# Designing a nanobody against human H/ACA ribonucleoprotein complex subunit 2

Target sequence: MTKIKADPDGPEAQAEACSGERTYQELLVNQNPIAQPLASRRLTRKLYKCIKKAVKQKQIRRGVKEVQKFVNKGEKGIMVLAGDTLPIEVYCHLPVMCEDRNLPYVYIPSKTDLGAAAGSKRPTCVIMVKPHEEYQEAYDECLEEVQSLPLPL

Starting nanobody: QLQLVESGGGLVQAGGSMRLSCAASGTIDYNFVGWHRQAPGKQRELVAKILLEYPTYDDSVKGRFTISRDNTKNTVYLQMNSLKVEDTAVYYCAARQGGYREWSYWGQGTQVTVSS

Predicted structure:
């Protein structure tokens, strides 16, 4: 195993990119059968960054119960679900609620990473991210990419 | 390619009942499956859809129509009760994976005619 070097274009930078992609690829094996659309590695990172900003502005809803409450109130946002959540019965009604309300939703591959993005030490199976002026550009970019998913079968 | 075949349509008197079936050529256990209808001169509209055990209905059919599934037969049903003349249409079964994309697979349709 090659140790870290300072050259951004060297083997270590390429190895880190490959290792990050392998980590993402390893997470894919744990996805439940309804975890579609699944965000790409790139979109997943964008979503986590947006969530972190939204947490600072207190503009997230987390957990099935709270998310349901705010969806029923008609709030706008992006619903982000963790695709490695089992059993699927804990949240499988949420995609249906989103589609009934025309709310965008997307899966990311790790409930542990989703929880971490929201500032939690515990795994989190679902978060709703609300739009807000402080991160509107990041939110809009995520929204556009989510609305272009999933790809054709 | 997943293939969908509707059956069960026909002529029925207003107030009557009818059950439509949608048989799939492969597993649809984790797909959205929906029933759409198209009345003469109108656009096709979603009537009901189901993911796992979670149905959703158009307001015009709530309380009268029930969508259900039999995973052992790869079949989805639409039970239509208290039928009205306004329910007259060609009914289509469709399936898709989750997301915001259009329905990926369609049946050929079955005619339902409700007479007064």
């Amino acid at each position: 195993m090659t140790k870290i070097k300072a050259d951004p274009d060297g083997p270590e930078a390429q190895a880190e990119a490959c290792s990050g992609e392998r980590t993402y690829q390893e997470l894919l094996v744990n996805q439940n059968p309804i975890a579609q659309p699944l965000a790409s590695r790139r979109l997943t990172r964008k979503l986590y960054k947006c969530i972190k900003k939204a947490v600072k502005q207190k503009q997230i809803r987390r957990g099935v119960k709270e998310v349901q409450k705010f969806v029923n109130k008609g709030e706008k946002g992006i619903m982000v679900l963790a695709g490695d959540t089992l059993p699927i019965e804990v949240y499988c009604h949420l995609p249906v609620m989103c589609e009934d309300r025309n709310l965008p939703y997307v899966y990311i591959p790790s409930k542990t990473d989703l929880g971490a993005a929201a500032g939690s030490k515990r795994p989190t199976c679902v978060i709703m991210v609300k739009p807000h002026e402080e991160y509107q550009e990041a939110y809009d970019e995520c929204l556009e990419e989510v609305q272009s998913l999933p790809l054709p079968l | 390619q997943l293939q969908l075949v509707e059956s069960g349509g026909g002529l029925v008197q207003a107030g009557g009942s009818m059950r439509l079936s949608c048989a799939a050529s492969g597993t649809i256990d984790y797909n959205f499956v929906g029933w759409h209808r198209q009345a003469p001169g109108k656009q096709r509209e979603l009537v009901a859809k189901i993911l796992l055990e979670y149905p959703t209905y158009d307001d015009s059919v709530k309380g009268r129509f029930t969508i259900s599934r039999d995973n052992t037969k790869n079949t989805v049903y639409l039970q239509m009760n208290s039928l009205k003349v306004e329910d007259t249409a060609v009914y289509y079964c469709a399936a898709r994976q989750g997301g915001y994309r259009e329905w990926s697979y369609w049946g050929q349709g079955t005619q339902v005619t409700v007479s007064s």

The target site combines a helical stretch from Ile88 to Asp100, the strand residue Tyr105, and loops around Pro33–Pro37, Asn102–Pro104 and Leu151–Leu153.

All structures and binding outcomes here are computed predictions, not assay results. Numbering is sequential along each chain rather than by an antibody scheme. Each round makes substitutions in the reference, the best nanobody so far.

## Round 1: Glu53→Gly/Thr56→Ser/Gln97→Arg

Is this variant predicted to bind worse than the starting nanobody?

Result: No, better, and it becomes the reference.

In CDR2, Ser56 hydrogen-bonds to target Asp100, where threonine only packed. In CDR3, Arg97 keeps glutamine's hydrogen bond to target Gln36 and adds one to the Pro33 backbone. Binder position 53 has no steady contact either way. The new bonds may help, but no substitution can be credited alone.

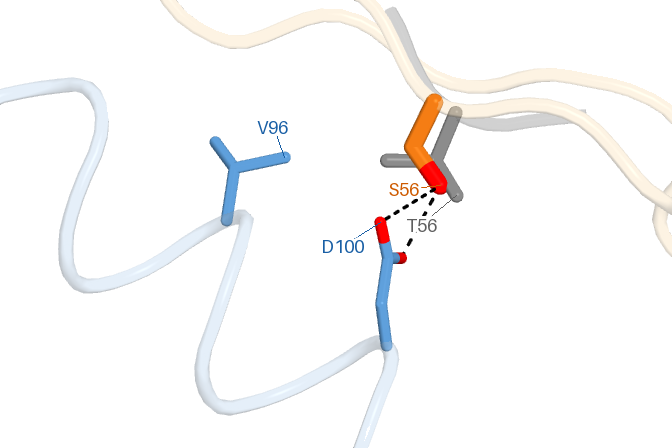
Thr56→Ser near target Val96 and Asp100, with the old side chain gray, the new one orange and target residues blue. Dashes in these pictures mark polar contacts in a single prediction; some don't hold up in repeat predictions, and the text doesn't count them.

## Round 2: Leu52→Met/Arg101→Gly

Does this pair hurt predicted binding?

Result: No, it helps greatly, and both substitutions carry forward.

Leu52 rested against target Cys92; the longer, flexible methionine also reaches Ile88. In CDR3, Arg101 only grazed target Leu151, and glycine makes no lasting contact. Either better hydrophobic fit or removal of a largely idle charge could contribute.

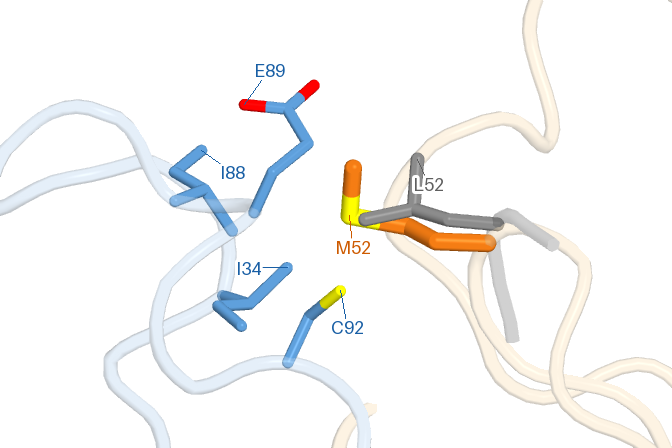
Leu52→Met near target Ile88 and Cys92.

## Round 3: Ser56→Thr/Gly101→Arg

Good or bad for predicted binding: restoring these two residues?

Result: Bad, so the reference stays.

Thr56 trades the hydrogen bond to target Asp100 for packing, while Arg101 merely brushes target Asn102, Leu103 and Leu151. Binder Tyr54 and Arg97 gain contacts, apparently without compensating. This suggests that Ser56, Gly101 or both are useful.

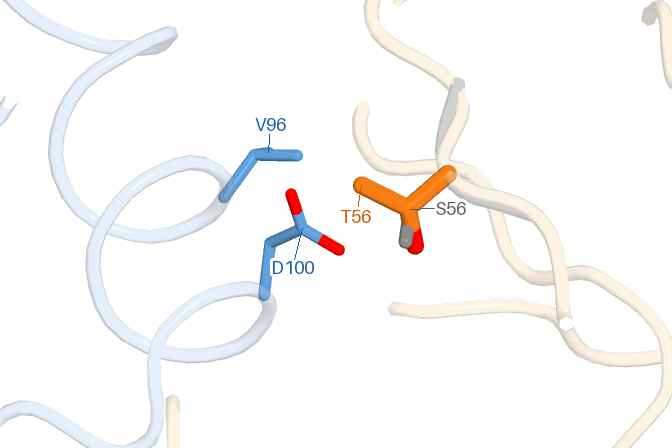
Ser56→Thr beside target Val96 and Asp100.

## Round 4: Arg97→Tyr/Gly98→Ser

Is this variant expected to bind worse than the reference?

Result: No, about equally, and it is not kept.

Arg97 lay against target Gln36, whereas tyrosine only skims Pro33 and Leu153. Ser98 replaces glycine's glancing contacts with packing against target Gln36 and Pro152, so gains and losses along CDR3 may cancel.

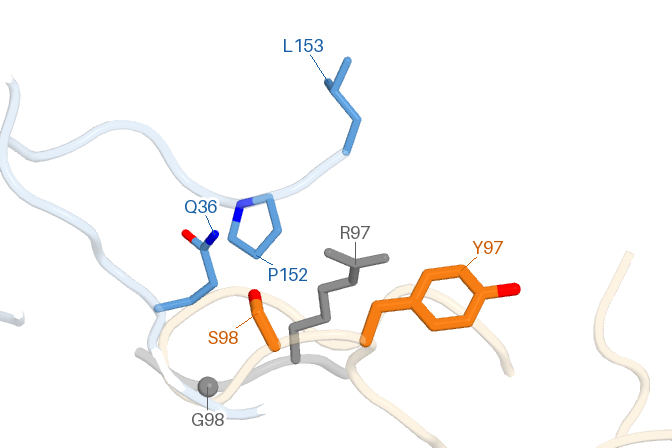
Arg97→Tyr/Gly98→Ser near target Gln36, Pro152 and Leu153, with the old binder overlaid on the new pose.

## Round 5: Tyr30→Gly/Phe32→Trp

Do these CDR1 substitutions hurt modelled binding?

Result: No, it is essentially unchanged, and the reference stands.

Tyr30 covered target Pro33, Ile34 and Ile88; glycine scarcely reaches the first two. Trp32 keeps phenylalanine's contacts with target Pro95, Val96 and Glu99. Its larger ring, or a new backbone hydrogen bond between binder Gly99 and target Gln36, may offset the loss.

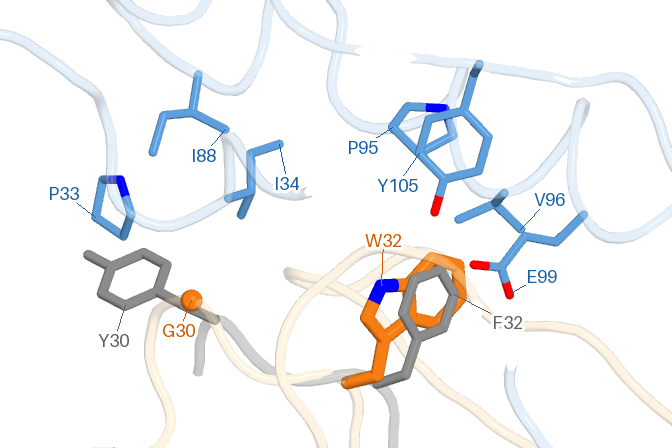
Tyr30→Gly/Phe32→Trp near target Pro33, Ile34, Ile88, Pro95, Val96 and Glu99.

## Round 6: Gly98→His

Good or bad for computed binding: histidine at this CDR3 position?

Result: Neither, and glycine stays.

Despite its size, His98 only grazes target Gln36. The pose shifts: binder Gly99 loses its backbone hydrogen bond to target Tyr105, while binder Tyr100 gains packing against target Gln36 and Pro37, possibly an even trade.

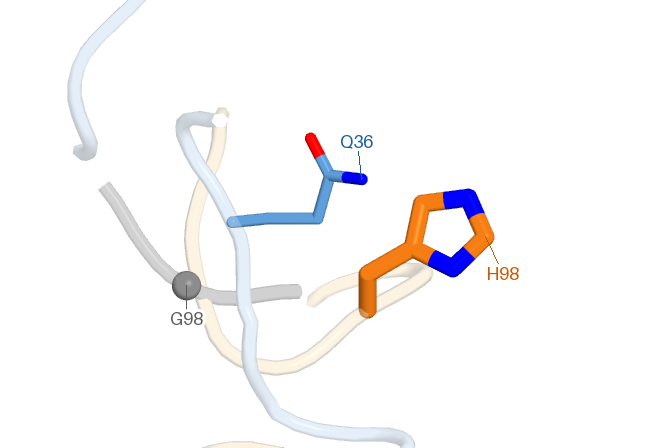
Gly98→His beside target Gln36, with the old binder overlaid on the new pose.

## Round 7: Tyr30→Phe

Is the Phe30 variant predicted to bind worse than the reference?

Result: Yes, far worse, and it is dropped.

Only a hydroxyl leaves the ring that met target Pro33, Ile34 and Ile88, yet the nanobody can no longer be placed reliably. The contacts do not explain this. Glycine was tolerated here alongside Trp32, so the hydroxyl is not always required.

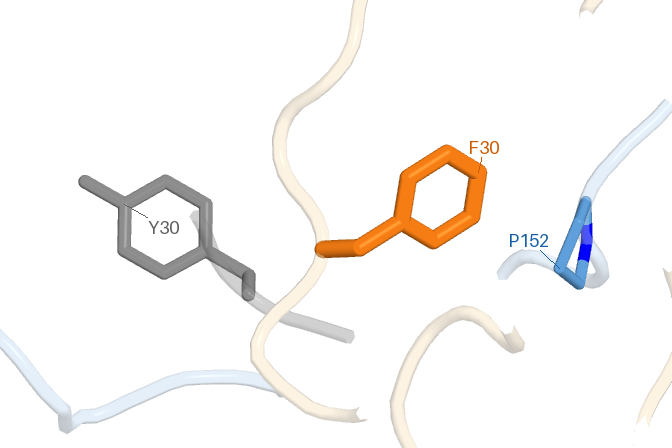
Tyr30→Phe with target Pro152, the old binder superimposed on the new pose.

## Round 8: Pro55→Ile/Gly99→Tyr

Does this pair hurt expected binding?

Result: Yes, severely, so neither substitution is kept.

Pro55 lightly touched target Val96, and the Gly99 backbone hydrogen-bonded to target Tyr105. The variant has no trustworthy pose to inspect. Proline and glycine both shape loops, so either replacement might distort its CDR.

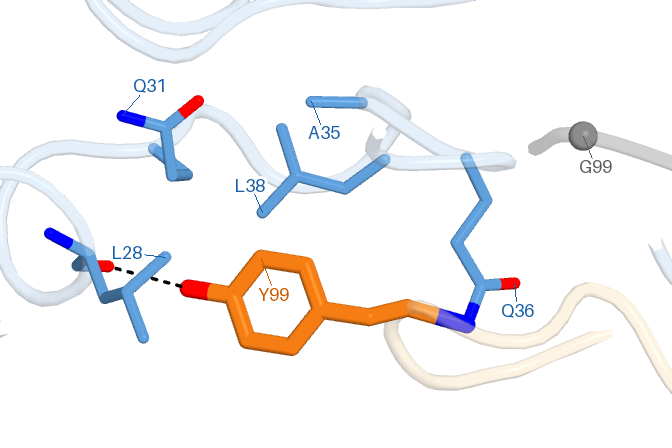
Gly99→Tyr near target Leu28, Gln31 and Gln36, with the old binder overlaid on the new pose.

## Round 9: Met52→Tyr/Arg97→Gln

Good or bad for predicted binding: this CDR2 and CDR3 pair?

Result: Neither, and the reference remains.

Tyr52 retains contact with target Ile88 and Cys92 and adds a hydrogen bond to Glu89. Gln97 meets target Gln36, as arginine did, and also Pro152. Extra contacts bring no clear gain, perhaps because the new bond replaces bonds to water.

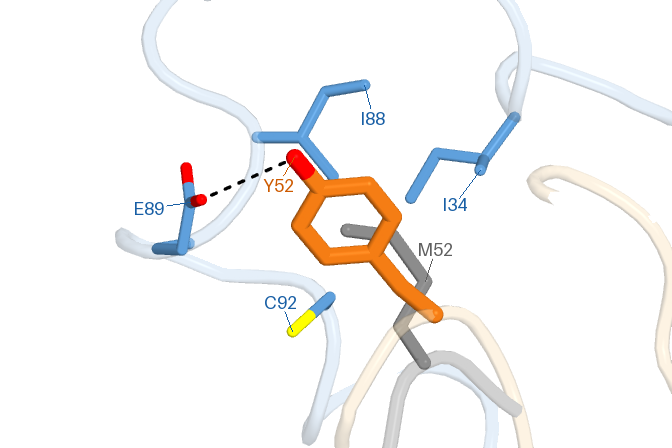
Met52→Tyr near target Ile88, Glu89 and Cys92.

## Round 10: Asp29→Ser

Is the Ser29 variant computed to bind worse than the reference?

Result: No, slightly better, and it becomes the reference.

Neither residue at this CDR1 position steadily contacts the target. Elsewhere, binder Lys49 gains a salt bridge to target Asp100. Removing a negative charge may suit this acidic site, though any such effect is indirect.

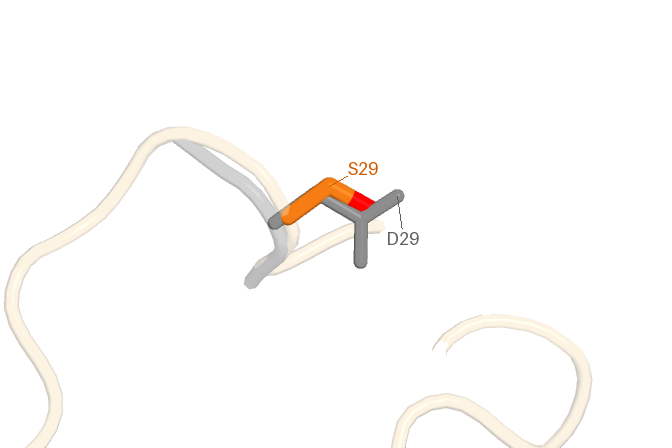
Asp29→Ser, with no target residue close enough to draw.

## Round 11: Leu51→Lys

Does lysine at this CDR2 position hurt predicted binding?

Result: Yes, greatly, so leucine stays.

Leu51 nestled against target Ile34, Pro95 and Val96; lysine hardly reaches Ile34 and Val96. The pose shifts, and binder Phe32, Lys49 and Met52 lose contacts. A charged side chain probably fits poorly in this hydrophobic patch.

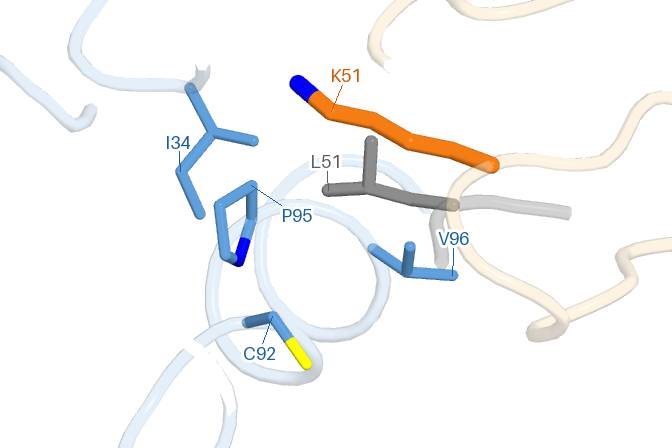
Leu51→Lys among target Ile34, Cys92, Pro95 and Val96.

## Round 12: Arg97→Tyr

Good or bad for modelled binding: Tyr97 on its own?

Result: Neither, and arginine is retained.

Tyrosine keeps the contact with target Gln36 but loses Pro152. Binder Tyr100 exchanges packing against target Leu103 and Tyr105 for backbone hydrogen bonds with Pro150 and Leu151. The charge at binder position 97 seems dispensable.

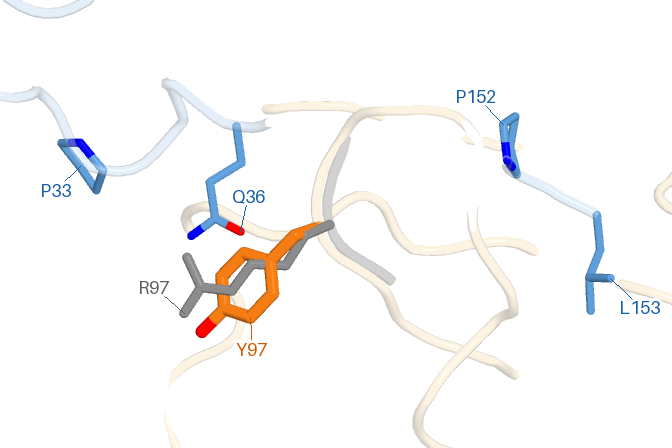
Arg97→Tyr near target Gln36 and Pro152.

## Round 13: Met52→Leu/Gly98→Trp

Is this variant expected to bind worse than the reference?

Result: Yes, much worse, and it is discarded.

Leu52 keeps target Cys92 but loses Ile88. Trp98 presses against target Gln36, which binder Arg97 gives up. Binder Lys49 also loses target Asp100, and binder Leu51 loses target Val96. Tryptophan's bulk may unsettle the interface, but its effect is not isolated.

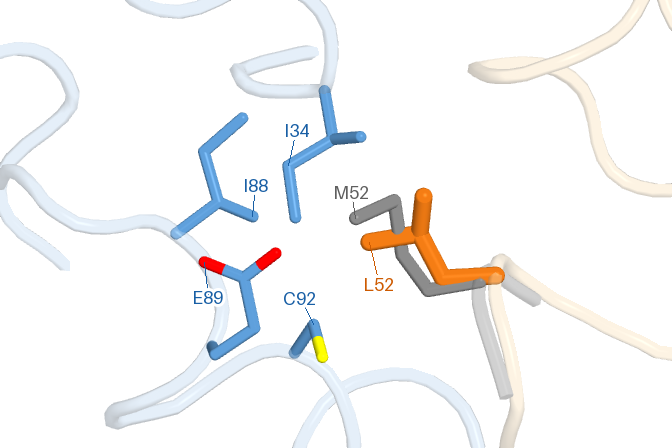
Met52→Leu near target Ile88 and Cys92.

## Round 14: Lys49→Tyr/Tyr100→Pro

Does this pair hurt computed binding?

Result: Yes, and the reference holds.

Tyr49 replaces salt bridges to target Glu99 and Asp100 with packing and hydrogen bonds along the same helix. Binder Tyr100 hydrogen-bonded to the target backbone at Cys98 and Leu103 and lay against Glu99, Asn102, Leu103 and Tyr105; proline instead meets target Gln147 and Leu149. Losing either the charge pairing or the aromatic anchor could be responsible.

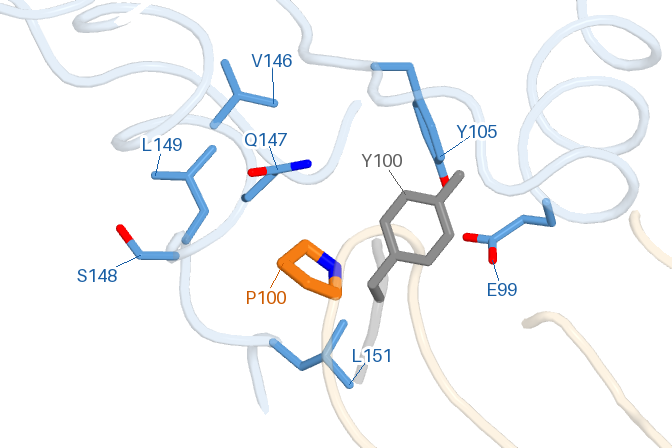
Tyr100→Pro with target Glu99, Tyr105, Gln147 and Leu149.

## Round 15: Met52→Val

Good or bad for predicted binding: valine at this CDR2 position?

Result: Neither, and methionine remains.

The shorter valine touches target Cys92 but not Ile88, while CDR3 gains hydrogen bonds to target Gln36 and Glu99. Reaching Ile88 thus looks optional, which casts more suspicion on Trp98 in round 13.

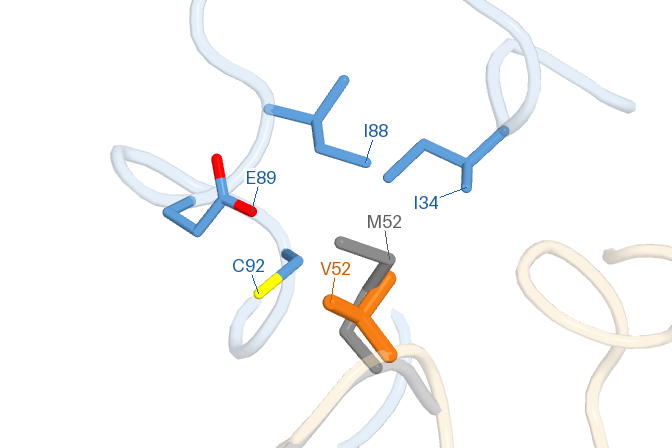
Met52→Val near target Ile88 and Cys92.

## Round 16: Arg96→Phe/Gly98→Met

Is this CDR3 variant predicted to bind worse than the reference?

Result: Yes, far worse, and it is not adopted.

No dependable pose emerges. Phenylalanine cannot reproduce Arg96's salt bridge to target Glu99, and methionine may crowd the space around binder position 98. Either could account for the decline.

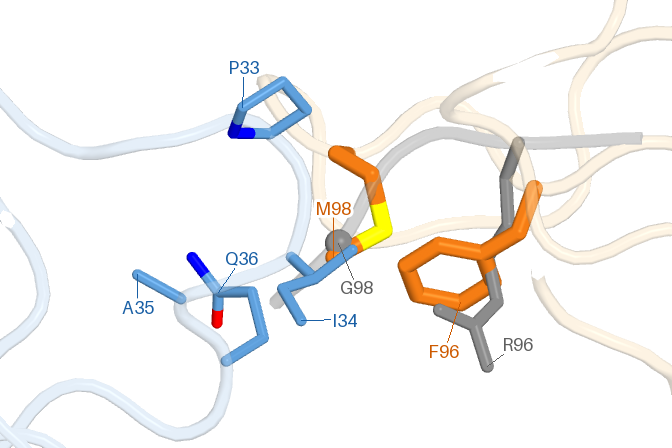
Arg96→Phe/Gly98→Met near target Pro33 through Gln36, with the old binder overlaid on the new pose.

## The resulting design

The best design is the round 10 variant, predicted to bind far better than the start. It carries Asp29→Ser/Leu52→Met/Glu53→Gly/Thr56→Ser/Gln97→Arg/Arg101→Gly.

Final sequence: QLQLVESGGGLVQAGGSMRLSCAASGTISYNFVGWHRQAPGKQRELVAKILMGYPSYDDSVKGRFTISRDNTKNTVYLQMNSLKVEDTAVYYCAARRGGYGEWSYWGQGTQVTVSS

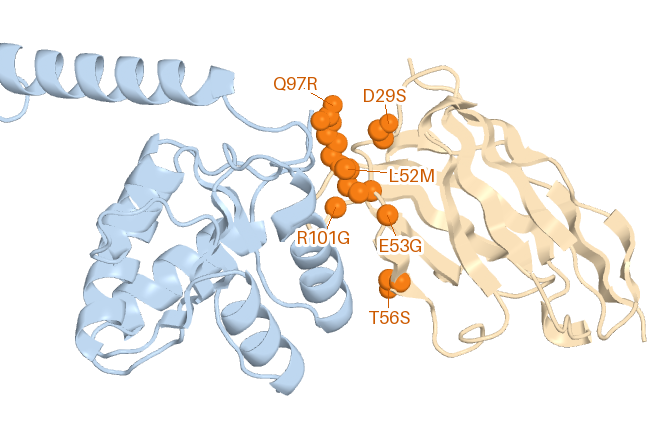
The final complex, with the target pale blue, the binder pale orange and side chains that differ from the start as orange spheres.

## What this target wants

The predictions favor a hydrophobic center, with binder Phe32 and Leu51 against target Pro95 and Val96, flanked by binder Tyr30, Met52 and Tyr54. Beside it, positive Lys49 and Arg96 and the small hydrogen-bonding Ser56 complement target Glu99 and Asp100. In CDR3, the Gly99 backbone and aromatic Tyr100 engage the target around Leu103 and Tyr105.

Binder position 52 accommodates methionine or valine, and 97 arginine or tyrosine. Serine is slightly preferred to aspartate at 29, and glycine at 101 accompanies the better designs.

In the binder, the predictions argue against lysine at 51 and a lone Tyr30→Phe. With less certainty, because these changes came in pairs, they also disfavor removing the positive charges at 49 and 96, replacing Pro55, Gly99 or Tyr100, and placing tryptophan or methionine at 98.